A binder at this site on the DUF3297 family protein from Rheinheimera faces an awkward mix of chemistry. Acidic side chains, which are costly to strip of water, lie among exposed hydrophobic groups and stretches of backbone that can take hydrogen bonds. The binder here was an antibody Fv. Structure-based predictions, rather than experiments, supplied every contact and binding effect described below.

Target: MNDTTARPELPDRLSVQPRSPFYNAAVFEFDIGIRLNGKERFDVEEYCISEGWVKVPAGKAVDRRGQPLLMTMKGTVEAYYR

Starting Fv: VH: QVQLTESGPGLVAPSQSLSITCTVSGFGFMGLSSHWVRQPPGKGLEWLVVIKLSDSTYYNSALKSRLSISKDNSKSQVFLKMNSLQTDDTAMYYCARGRTLEYWGQGTTLTVSS VL: DIELTQSPATLSVTPGDSVSLSCRASQSVSSYLHWYQQKSHESPRLLIKYASTLESGIPSRFSGSGSGTDFTLSINSVETEDFGMYFCQQDNRYPWTFGGGTKLEIK

The predicted pose of the binder on its target:
Amino acid sequence: MNDTTARPELPDRLSVQPRSPFYNAAVFEFDIGIRLNGKERFDVEEYCISEGWVKVPAGKAVDRRGQPLLMTMKGTVEAYYR
Amino acid sequence: QVQLTESGPGLVAPSQSLSITCTVSGFGFMGLSSHWVRQPPGKGLEWLVVIKLSDSTYYNSALKSRLSISKDNSKSQVFLKMNSLQTDDTAMYYCARGRTLEYWGQGTTLTVSS
Amino acid sequence: DIELTQSPATLSVTPGDSVSLSCRASQSVSSYLHWYQQKSHESPRLLIKYASTLESGIPSRFSGSGSGTDFTLSINSVETEDFGMYFCQQDNRYPWTFGGGTKLEIK
């Protein structure tokens, strides 16, 4: 399979969590990059471009299911295929 | 800073199985694919396998029957398993992340010897 | 599988020389060709992605060119830290493959 075939349009909102309604397996066939206020971030768990935020782990804290606790950071969000 | 650390058994007898773990420190790379690459002593690099965020996997065709890859996102770990080891599987094993292999671990040496 | 052939196998130079390393693919890889440096006892490091794009943090004396089947890595004015192995790699078609490498060594 060729990784350079047509890639879906990146959605306005996307989550890496498989149980999220914003998870998208077709997008995650490809590597994606996220910038917040022009600065590359590698720790984004979810983004929303139109609302202008990303969610990132809040340190090493986890909830009762072992999922990372997240904090919201606001700003200009760009998403792109790497 | 993001770092990748491989850990594995070091020495294994022929016909046994290899299990190596790649640990990503610092909670990064959730948007990047994970790869395994090996390098026999004094020789070139051989790509083995990738796992995508979608959990899709793609294997080196010559080794596909003996390889499996998996991951545990909650522990930031990627696992390589290889069955039916032979002496020519002796190599440095690297995990790497990103489509263009932007990030590499230090590697872990596997020696297959009786 | 796409075979990548690197030449020369060894290139002996004096610091300050400019050099070119060749990578030839057995079939077209478009621009999906990347270059890595590996120094003794170290992991590979990405230098050039997509034939010609310099990776962040890599000195500007490194450059890449080519498309299709013929690719070149150029080093303008080799420095002492540049000696080591250089590998090309394609990601146009699975399985991904590496070239056999070129050793750049001090004359």
């Amino acid at each position: 399979m060729n990784d350079t075939t047509a890639r879906p349009e990146l959605p306005d909102r996307l989550s890496v969590q498989p149980r999220s309604p914003f998870y998208n397996a077709a997008v995650f066939e490809f590597d994606i990059g996220i910038r917040l206020n022009g600065k590359e971030r590698f720790d984004v768990e979810e983004y929303c471009i139109s609302e202008g935020w990303v969610k990132v782990p809040a340190g090493k804290a986890v909830d009762r299911r072992g999922q990372p606790l997240l904090m919201t950071m606001k700003g200009t969000v760009e998403a792109y295929y790497r | 800073q993001v770092q990748l650390t491989e850990s594995g058994p070091g020495l294994v007898a022929p016909s046994q199985s290899l299990s190596i773990t790649c640990t990503v420190s610092g909670f990064g790379f959730m948007g990047l694919s994970s790869h395994w690459v090996r390098q026999p002593p004094g020789k070139g690099l051989e790509w083995l396998v990738v796992i995508k965020l979608s959990d899709s996997t793609y294997y080196n065709s010559a080794l596909k029957s003996r390889l499996s890859i998996s991951k545990d996102n909650s522990k930031s770990q990627v696992f390589l398993k290889m069955n039916s080891l032979q002496t020519d599987d002796t190599a440095m094993y690297y995990c790497a992340r990103g489509r263009t292999l932007e990030y590499w671990g230090q590697g872990t040496t596997l020696t297959v010897s009786s | 599988d796409i075979e990548l052939t690197q030449s020369p196998a060894t290139l002996s130079v004096t610091p300050g020389d400019s050099v070119s390393l060749s990578c030839r693919a057995s079939q077209s890889v478009s621009s999906y060709l990347h270059w890595y440096q590996q120094k003794s006892h170290e992991s590979p490091r990405l230098l050039i992605k997509y034939a010609s794009t310099l990776e962040s943090g890599i000195p500007s004396r490194f450059s890449g060119s080519g498309s299709g089947t013929d690719f070149t890595l150029s080093i303008n004015s080799v420095e002492t830290e540049d000696f080591g192995m250089y590998f090309c790699q394609q990601d146009n078609r699975y399985p991904w493959t590496f070239g056999g490498g070129t050793k750049l060594e001090i004359k």

Binder residues carry H: for the heavy chain or L: for the light chain, and target residues have no prefix. Numbering is sequential along each chain. Each mutant was made from the baseline, the best design up to that point.

## Mutant 1: H:L53A/H:D55G/H:S56T

In CDR-H2, H:L53 packed against F28, H:S56 hydrogen-bonded to E29, and H:D55 had no lasting contact. The mutant's predicted affinity was lower than the baseline's. H:A53 still met F28 and H:T56 still bonded to E29, but the H:S54 contact with A25 and the H:Y58 bond to E29 disappeared. Alanine may have covered the phenyl ring less well, or glycine may have loosened the loop.

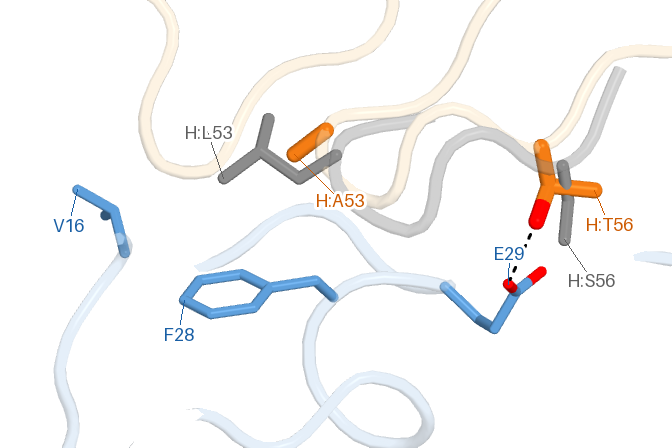
H:L53A and H:S56T near V16, F28 and E29, with old side chains gray, new ones orange and target residues blue. These views use one predicted model apiece and draw its polar contacts as dashes; the text goes by what most predictions agree on, which may be fewer bonds.

## Mutant 2: H:Y58H/L:Y94F

H:Y58 in CDR-H2 hydrogen-bonded to E29, while L:Y94 in CDR-L3 bonded to D3 and lay against M1. For binding, the pair was predicted to be inconsequential. H:H58 made no stable contact, L:F94 merely packed on D3, and H:S56 lost its bond to E29. A new salt bridge from H:K52 to E29 may have compensated.

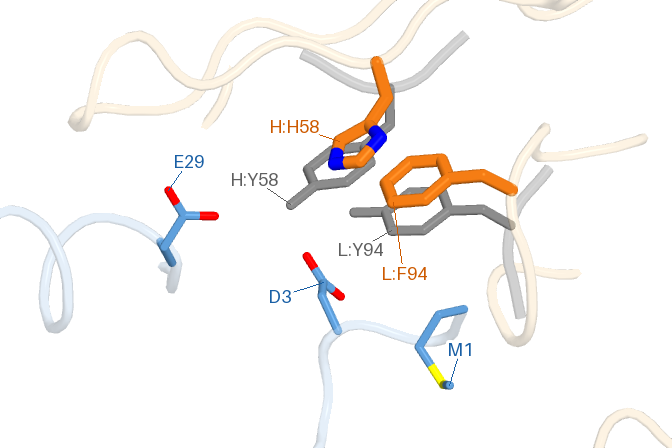
L:Y94F and H:Y58H with M1, D3 and E29.

## Mutant 3: H:L32N/H:K52R/H:Y58R

H:L32 in CDR-H1 rested on D31 and R82. H:K52 paired with D3 and bonded to the E29 backbone, and H:Y58 bonded to E29. The computed call was that binding went down. H:N32 only grazed the leucine's partners, H:R52 traded D3 for a salt bridge with E29, and H:R58 found no partner. Extra positive charge apparently did not make up for the lost packing and D3 contacts.

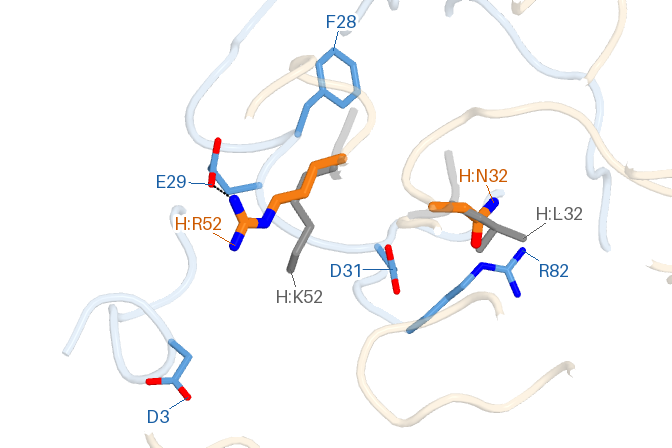
H:K52R and H:L32N among D3, F28, E29, D31 and R82.

## Mutant 4: H:G28Q/L:Y50F

H:G28 in CDR-H1 barely reached F42, and L:Y50 in CDR-L2 only brushed R82. The mutations rendered the binder more potent in the prediction, and this became the baseline. H:Q28 packed on P57 and H:L32 gained F42, while L:F50 had no consistent contact. Broader nonpolar coverage by CDR-H1 plausibly outweighed H:R99 losing a bond to the D3 backbone and approaching the like-charged R7.

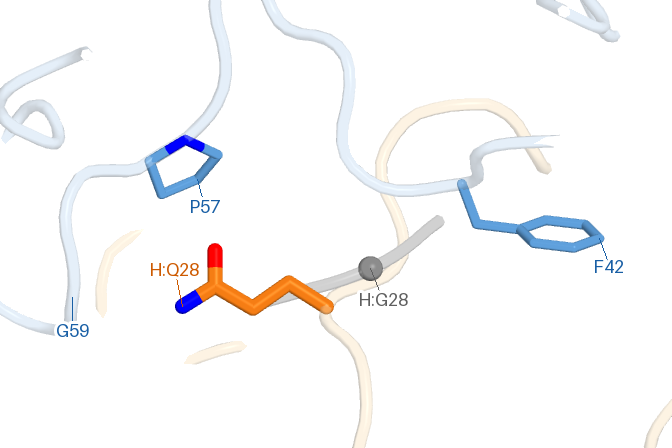
H:G28Q beside F42, P57 and G59.

## Mutant 5: H:S54P/H:Y58K/H:Y103M

H:S54 packed on A25 and F28, shared a backbone hydrogen bond with F28, and bonded to E29, as did H:Y58. H:Y103 in CDR-H3 skimmed F42. Predicted affinity was far lower than the baseline's. H:P54 touched P18 instead, the other two new residues made no stable contact, and H:G31 lost its backbone bond to I32. Proline has neither an amide hydrogen nor a hydroxyl, making it a likely cause, though it was not tested alone.

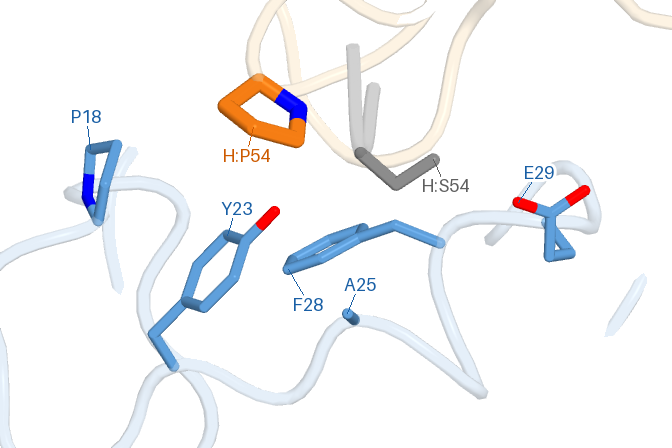
H:S54P with P18, Y23, A25, F28 and E29.

## Mutant 6: H:K52R/H:S54W

H:K52 held D3 and the E29 backbone, while H:S54 sat closely against A25, F28 and E29. The pair was predicted to be very harmful to binding. No reliable pose emerged, so there were no new contacts to interpret. An indole may simply have been too large for the serine's place.

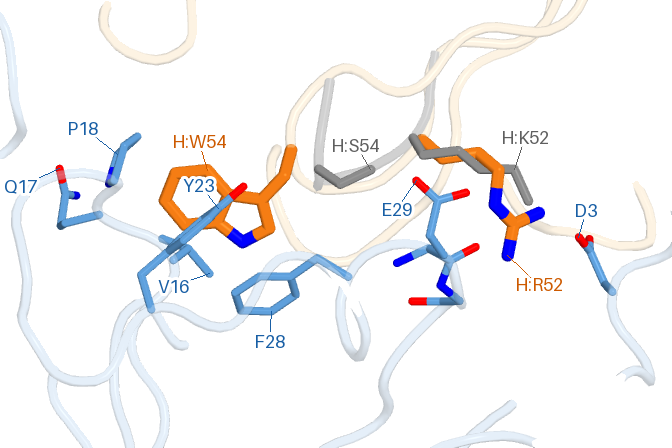
H:S54W and H:K52R laid onto the earlier design's pose, near D3, V16, Y23, F28 and E29.

## Mutant 7: H:M30I/H:G31T/H:Y103F

H:M30 packed on D43 and E45 and made a backbone bond with F42. H:G31 made one with I32, and H:Y103 skimmed F42. The computed call was that binding went up, and all three mutations were carried forward.

Both backbone bonds survived. H:I30 added V16 and P57 to its contacts, H:T31 packed on I32 and made another bond to its backbone, and H:F103 settled against F42. H:E102 also formed a salt bridge with R82. Beta-branched residues favor extended backbone, which may have suited pairing with the strand at I32, but no mutation could be credited individually.

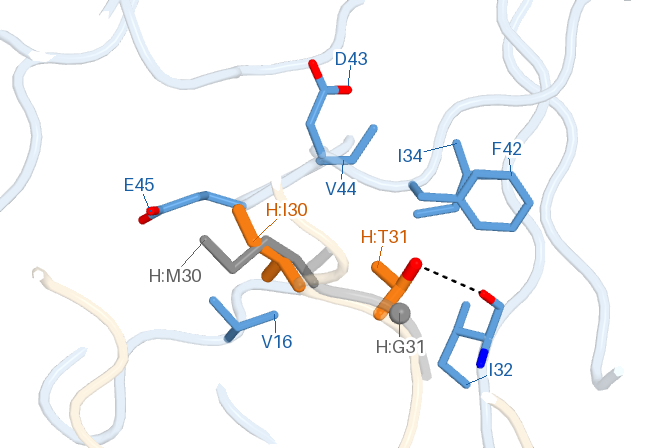
H:M30I and H:G31T against V16, I32, I34 and F42 through E45.

## Mutant 8: L:Y32R/L:D91I

L:Y32 in CDR-L1 brushed N2 and T4, and L:D91 in CDR-L3 had a backbone-mediated bond to N2. The mutations left the binder neither more nor less potent in the prediction. L:R32 and H:R99 both gained salt bridges to D3, while L:I91 lost N2. The changes may have cancelled, or ion pairs with the presumably mobile N-terminus may have been worth little.

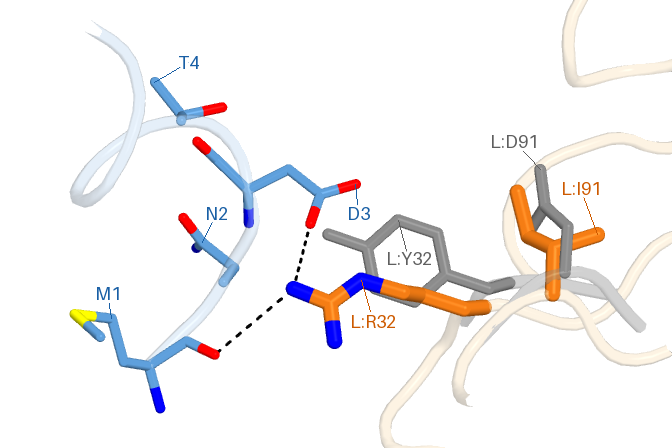
L:Y32R and L:D91I alongside M1, N2, D3 and T4.

## Mutant 9: H:Q28G/H:I30G

H:Q28 now only grazed F42, D43, E45 and P57. H:I30 packed on V16, D43, E45 and P57 and made a backbone bond with F42. Predicted affinity was similar to the baseline's, which was retained. Both glycines made only glancing contact, while H:L53 picked up V16 and H:R99 gained contacts with D31 and R82. Those gains may have compensated, but neither removed side chain appeared essential.

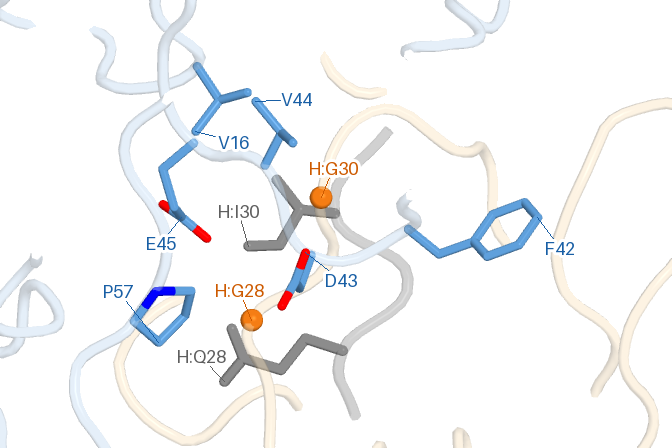
H:I30G and H:Q28G with V16, F42 through E45, and P57.

## Mutant 10: H:S33N/H:R99G

H:S33 in CDR-H1 bonded to D31 through both backbone and side chain. H:R99 in CDR-H3 had a backbone bond to D31 and lay near R7. For binding, the pair was predicted to be severely harmful. The D31 bonds all persisted, although H:L53 lost its backbone bond with F28, so the contacts explained little of the drop. Asparagine crowding, a more flexible CDR-H3 or the loss of positive charge could each have contributed.

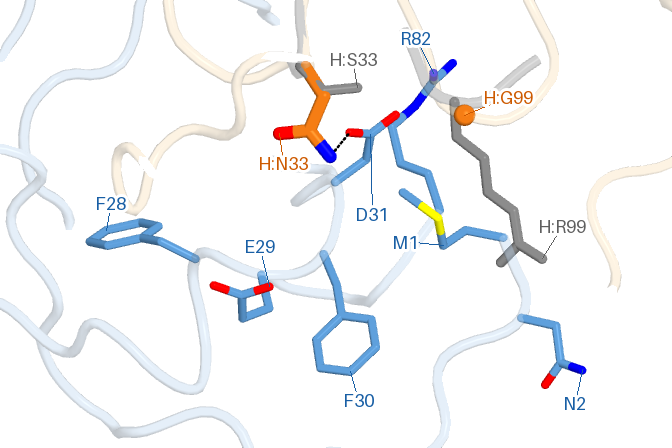
H:S33N and H:R99G near N2, F28, E29, D31 and R82.

## Mutant 11: H:G98K/L:Y32Q

H:G98 in CDR-H3 lightly touched D31, as L:Y32 did N2 and T4. The computed call was that binding went sharply down. H:K98 pressed against R82, the salt bridge from H:E102 to R82 vanished, and L:Q32 had no stable contact. Repulsion between the lysine and R82 was the likeliest reason, and a new H:R99 salt bridge to D3 did not offset the loss.

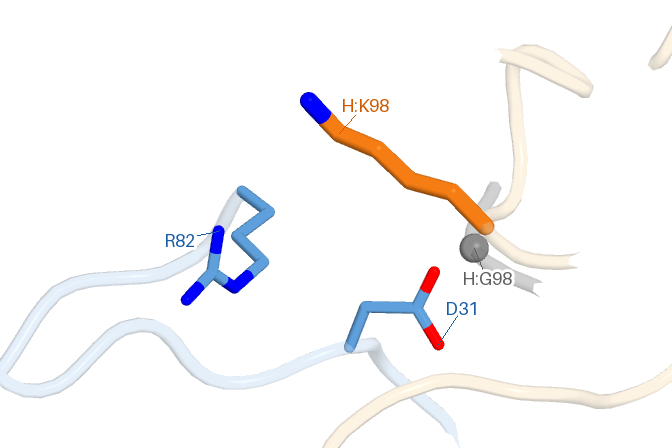
H:G98K next to D31 and R82.

## Mutant 12: H:S54D/L:Y32T

H:S54 packed on A25 and F28 and bonded to E29 and the F28 backbone, while L:Y32 remained peripheral, near N2 and T4. The mutations rendered the binder much less potent in the prediction. The pose shifted: H:D54 lay against V16, Y23 and F28 and bonded to Y23, L:T32 met T5, and H:I30 lost P57 and its bond with F42. A carboxylate in place of a hydroxyl that had bonded to E29 was probably repelled, displacing the loops.

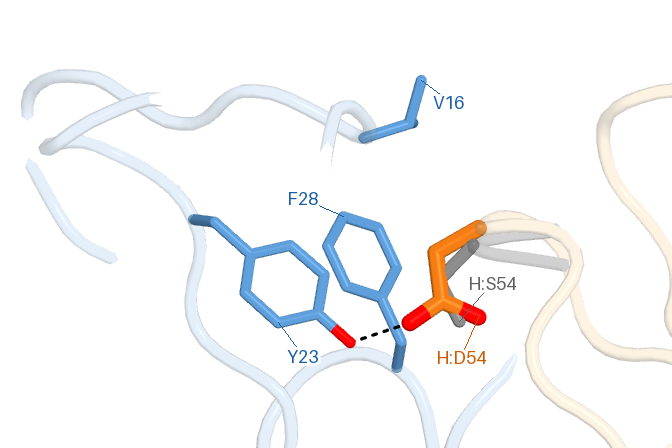
H:S54D with V16, Y23 and F28, the old binder laid onto the new pose.

## Mutant 13: H:I30K/H:T31Y

H:I30 covered V16, D43, E45 and P57 and bonded to the F42 backbone, while H:T31 packed on I32 and bonded to its backbone. Predicted affinity was lower than the baseline's. H:K30 gained a salt bridge with E45 but lost D43, P57 and the F42 bond. H:Y31 reached V16, F28, I32, I34 and V44, keeping the backbone pairing with I32 but not threonine's additional bond. The ring may have been too bulky, or the lysine too costly to desolvate.

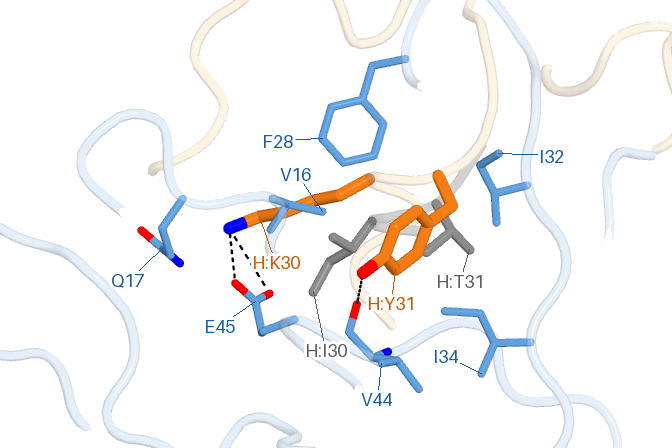
H:T31Y and H:I30K among V16, F28, I32, I34, V44 and E45.

## Mutant 14: H:T31V/H:R99Q

H:T31 made both backbone and side-chain bonds to the I32 backbone, and H:R99, close to R7, had its backbone bond to D31. For binding, the pair was predicted to be harmful. H:V31 packed on I32 and F42 and paired with both backbones, and H:Q99 kept the D31 bond. Valine has threonine's shape without the hydroxyl, so that lost bond may have mattered, as may the lost charge near an acidic surface.

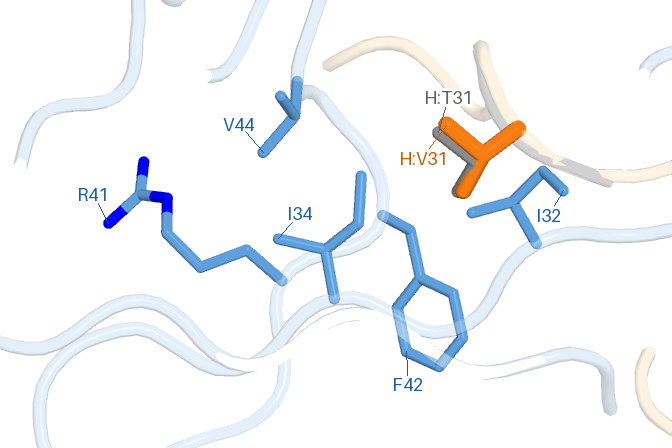
H:T31V with I32, I34, R41, F42 and V44.

## Mutant 15: H:I30L/H:Y58K

H:I30 lay across V16, D43, E45 and P57, while H:Y58 touched M1 and bonded to E29. The computed call was that binding stayed flat. H:L30 kept the F42 backbone bond and all the packing except V16. H:K58 had no lasting contact, and H:K52 again bridged to E29. Both positions seemed tolerant, suggesting that H:Y58K had not driven the drop in mutant 5.

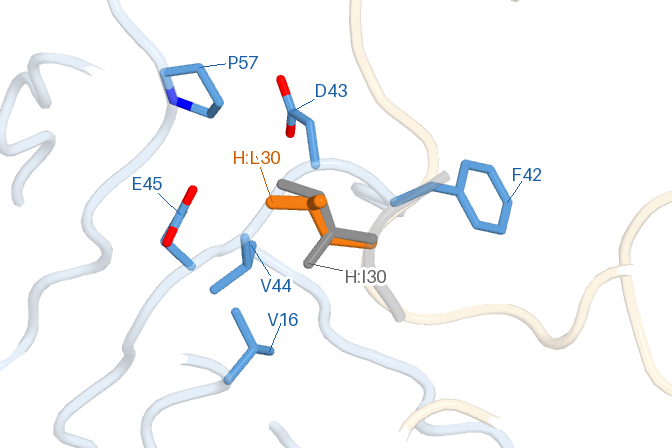
H:I30L against V16, F42 through E45, and P57.

## Mutant 16: H:F29I/H:Y58Q

H:F29 in CDR-H1 packed on F42, and H:Y58 contacted M1 and E29. The mutations rendered the binder more potent in the prediction and were carried forward. H:I29 only grazed F42 and H:Q58 had no stable contact, but H:T31 gained V44 and H:K52 exchanged its E29 backbone bond for a salt bridge. That bridge had also appeared in mutants with no predicted gain, so better seating of CDR-H1 was a plausible, unproven explanation.

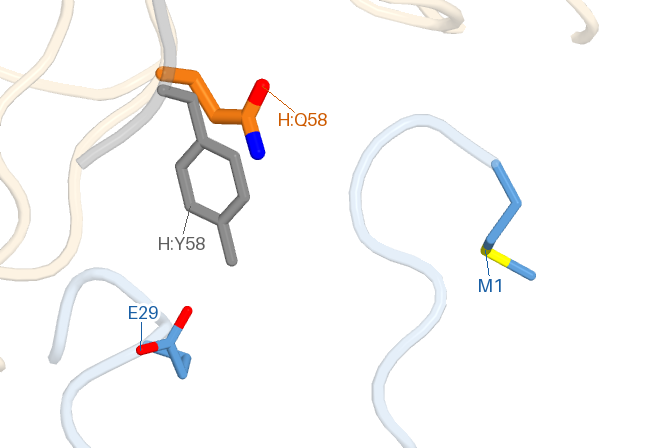
H:Y58Q with M1 and E29.

## Mutant 17: H:L53E/H:R99M/H:F103L

H:L53 packed on F28 and paired with its backbone, H:R99 bonded to N2 and D31, and H:F103 packed on F42. Predicted affinity was far lower than the baseline's, and no dependable pose was found. Putting a carboxylate beside F28 and E29, removing a cation and trimming the F42 contact could all have contributed.

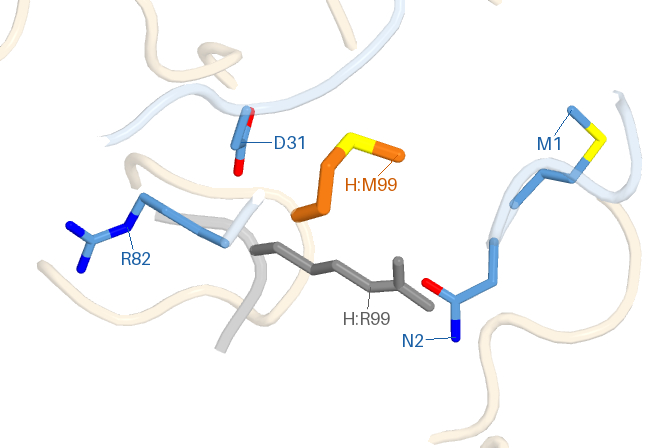
H:R99M near M1, N2, D31 and R82.

## The best design and what the target wants

Mutant 16 was the best overall, with a confidently modelled interface and far better predicted binding than the start. It carried H:G28Q/H:F29I/H:M30I/H:G31T/H:Y58Q/H:Y103F/L:Y50F.

Final Fv: VH: QVQLTESGPGLVAPSQSLSITCTVSGFQIITLSSHWVRQPPGKGLEWLVVIKLSDSTQYNSALKSRLSISKDNSKSQVFLKMNSLQTDDTAMYYCARGRTLEFWGQGTTLTVSS VL: DIELTQSPATLSVTPGDSVSLSCRASQSVSSYLHWYQQKSHESPRLLIKFASTLESGIPSRFSGSGSGTDFTLSINSVETEDFGMYFCQQDNRYPWTFGGGTKLEIK

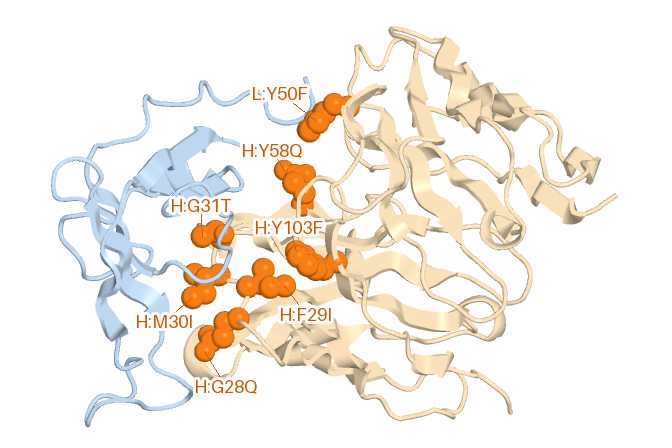
The final complex, with the target pale blue, the binder pale orange and side chains that differ from the start as orange spheres.

The predictions favored a heavy-chain interface built on backbone pairing, with CDR-H1 along I32 and F42 and CDR-H2 against F28. They preferred compact hydroxyl residues at the close contacts: H:T31 at I32, H:S33 at D31 and H:S54 at F28 and E29. Nonpolar side chains suited H:L32 and H:F103 at F42, and H:L53 at F28. The favored charges were H:K52 reaching D3 and E29, H:E102 opposite R82, and H:R99, whose replacement always accompanied a predicted loss. Because mutations came in groups, these individual preferences remained inferences.

There was more latitude at H:28, H:30, H:58 and the light-chain contacts with the N-terminus. The predictions argued against proline, bulk or negative charge at H:54, an acid at H:53, a large ring at H:31, arginine at H:52, and a cation at H:98 facing R82. They gave little reward for extra salt bridges, especially where these came at the expense of packing and backbone bonds.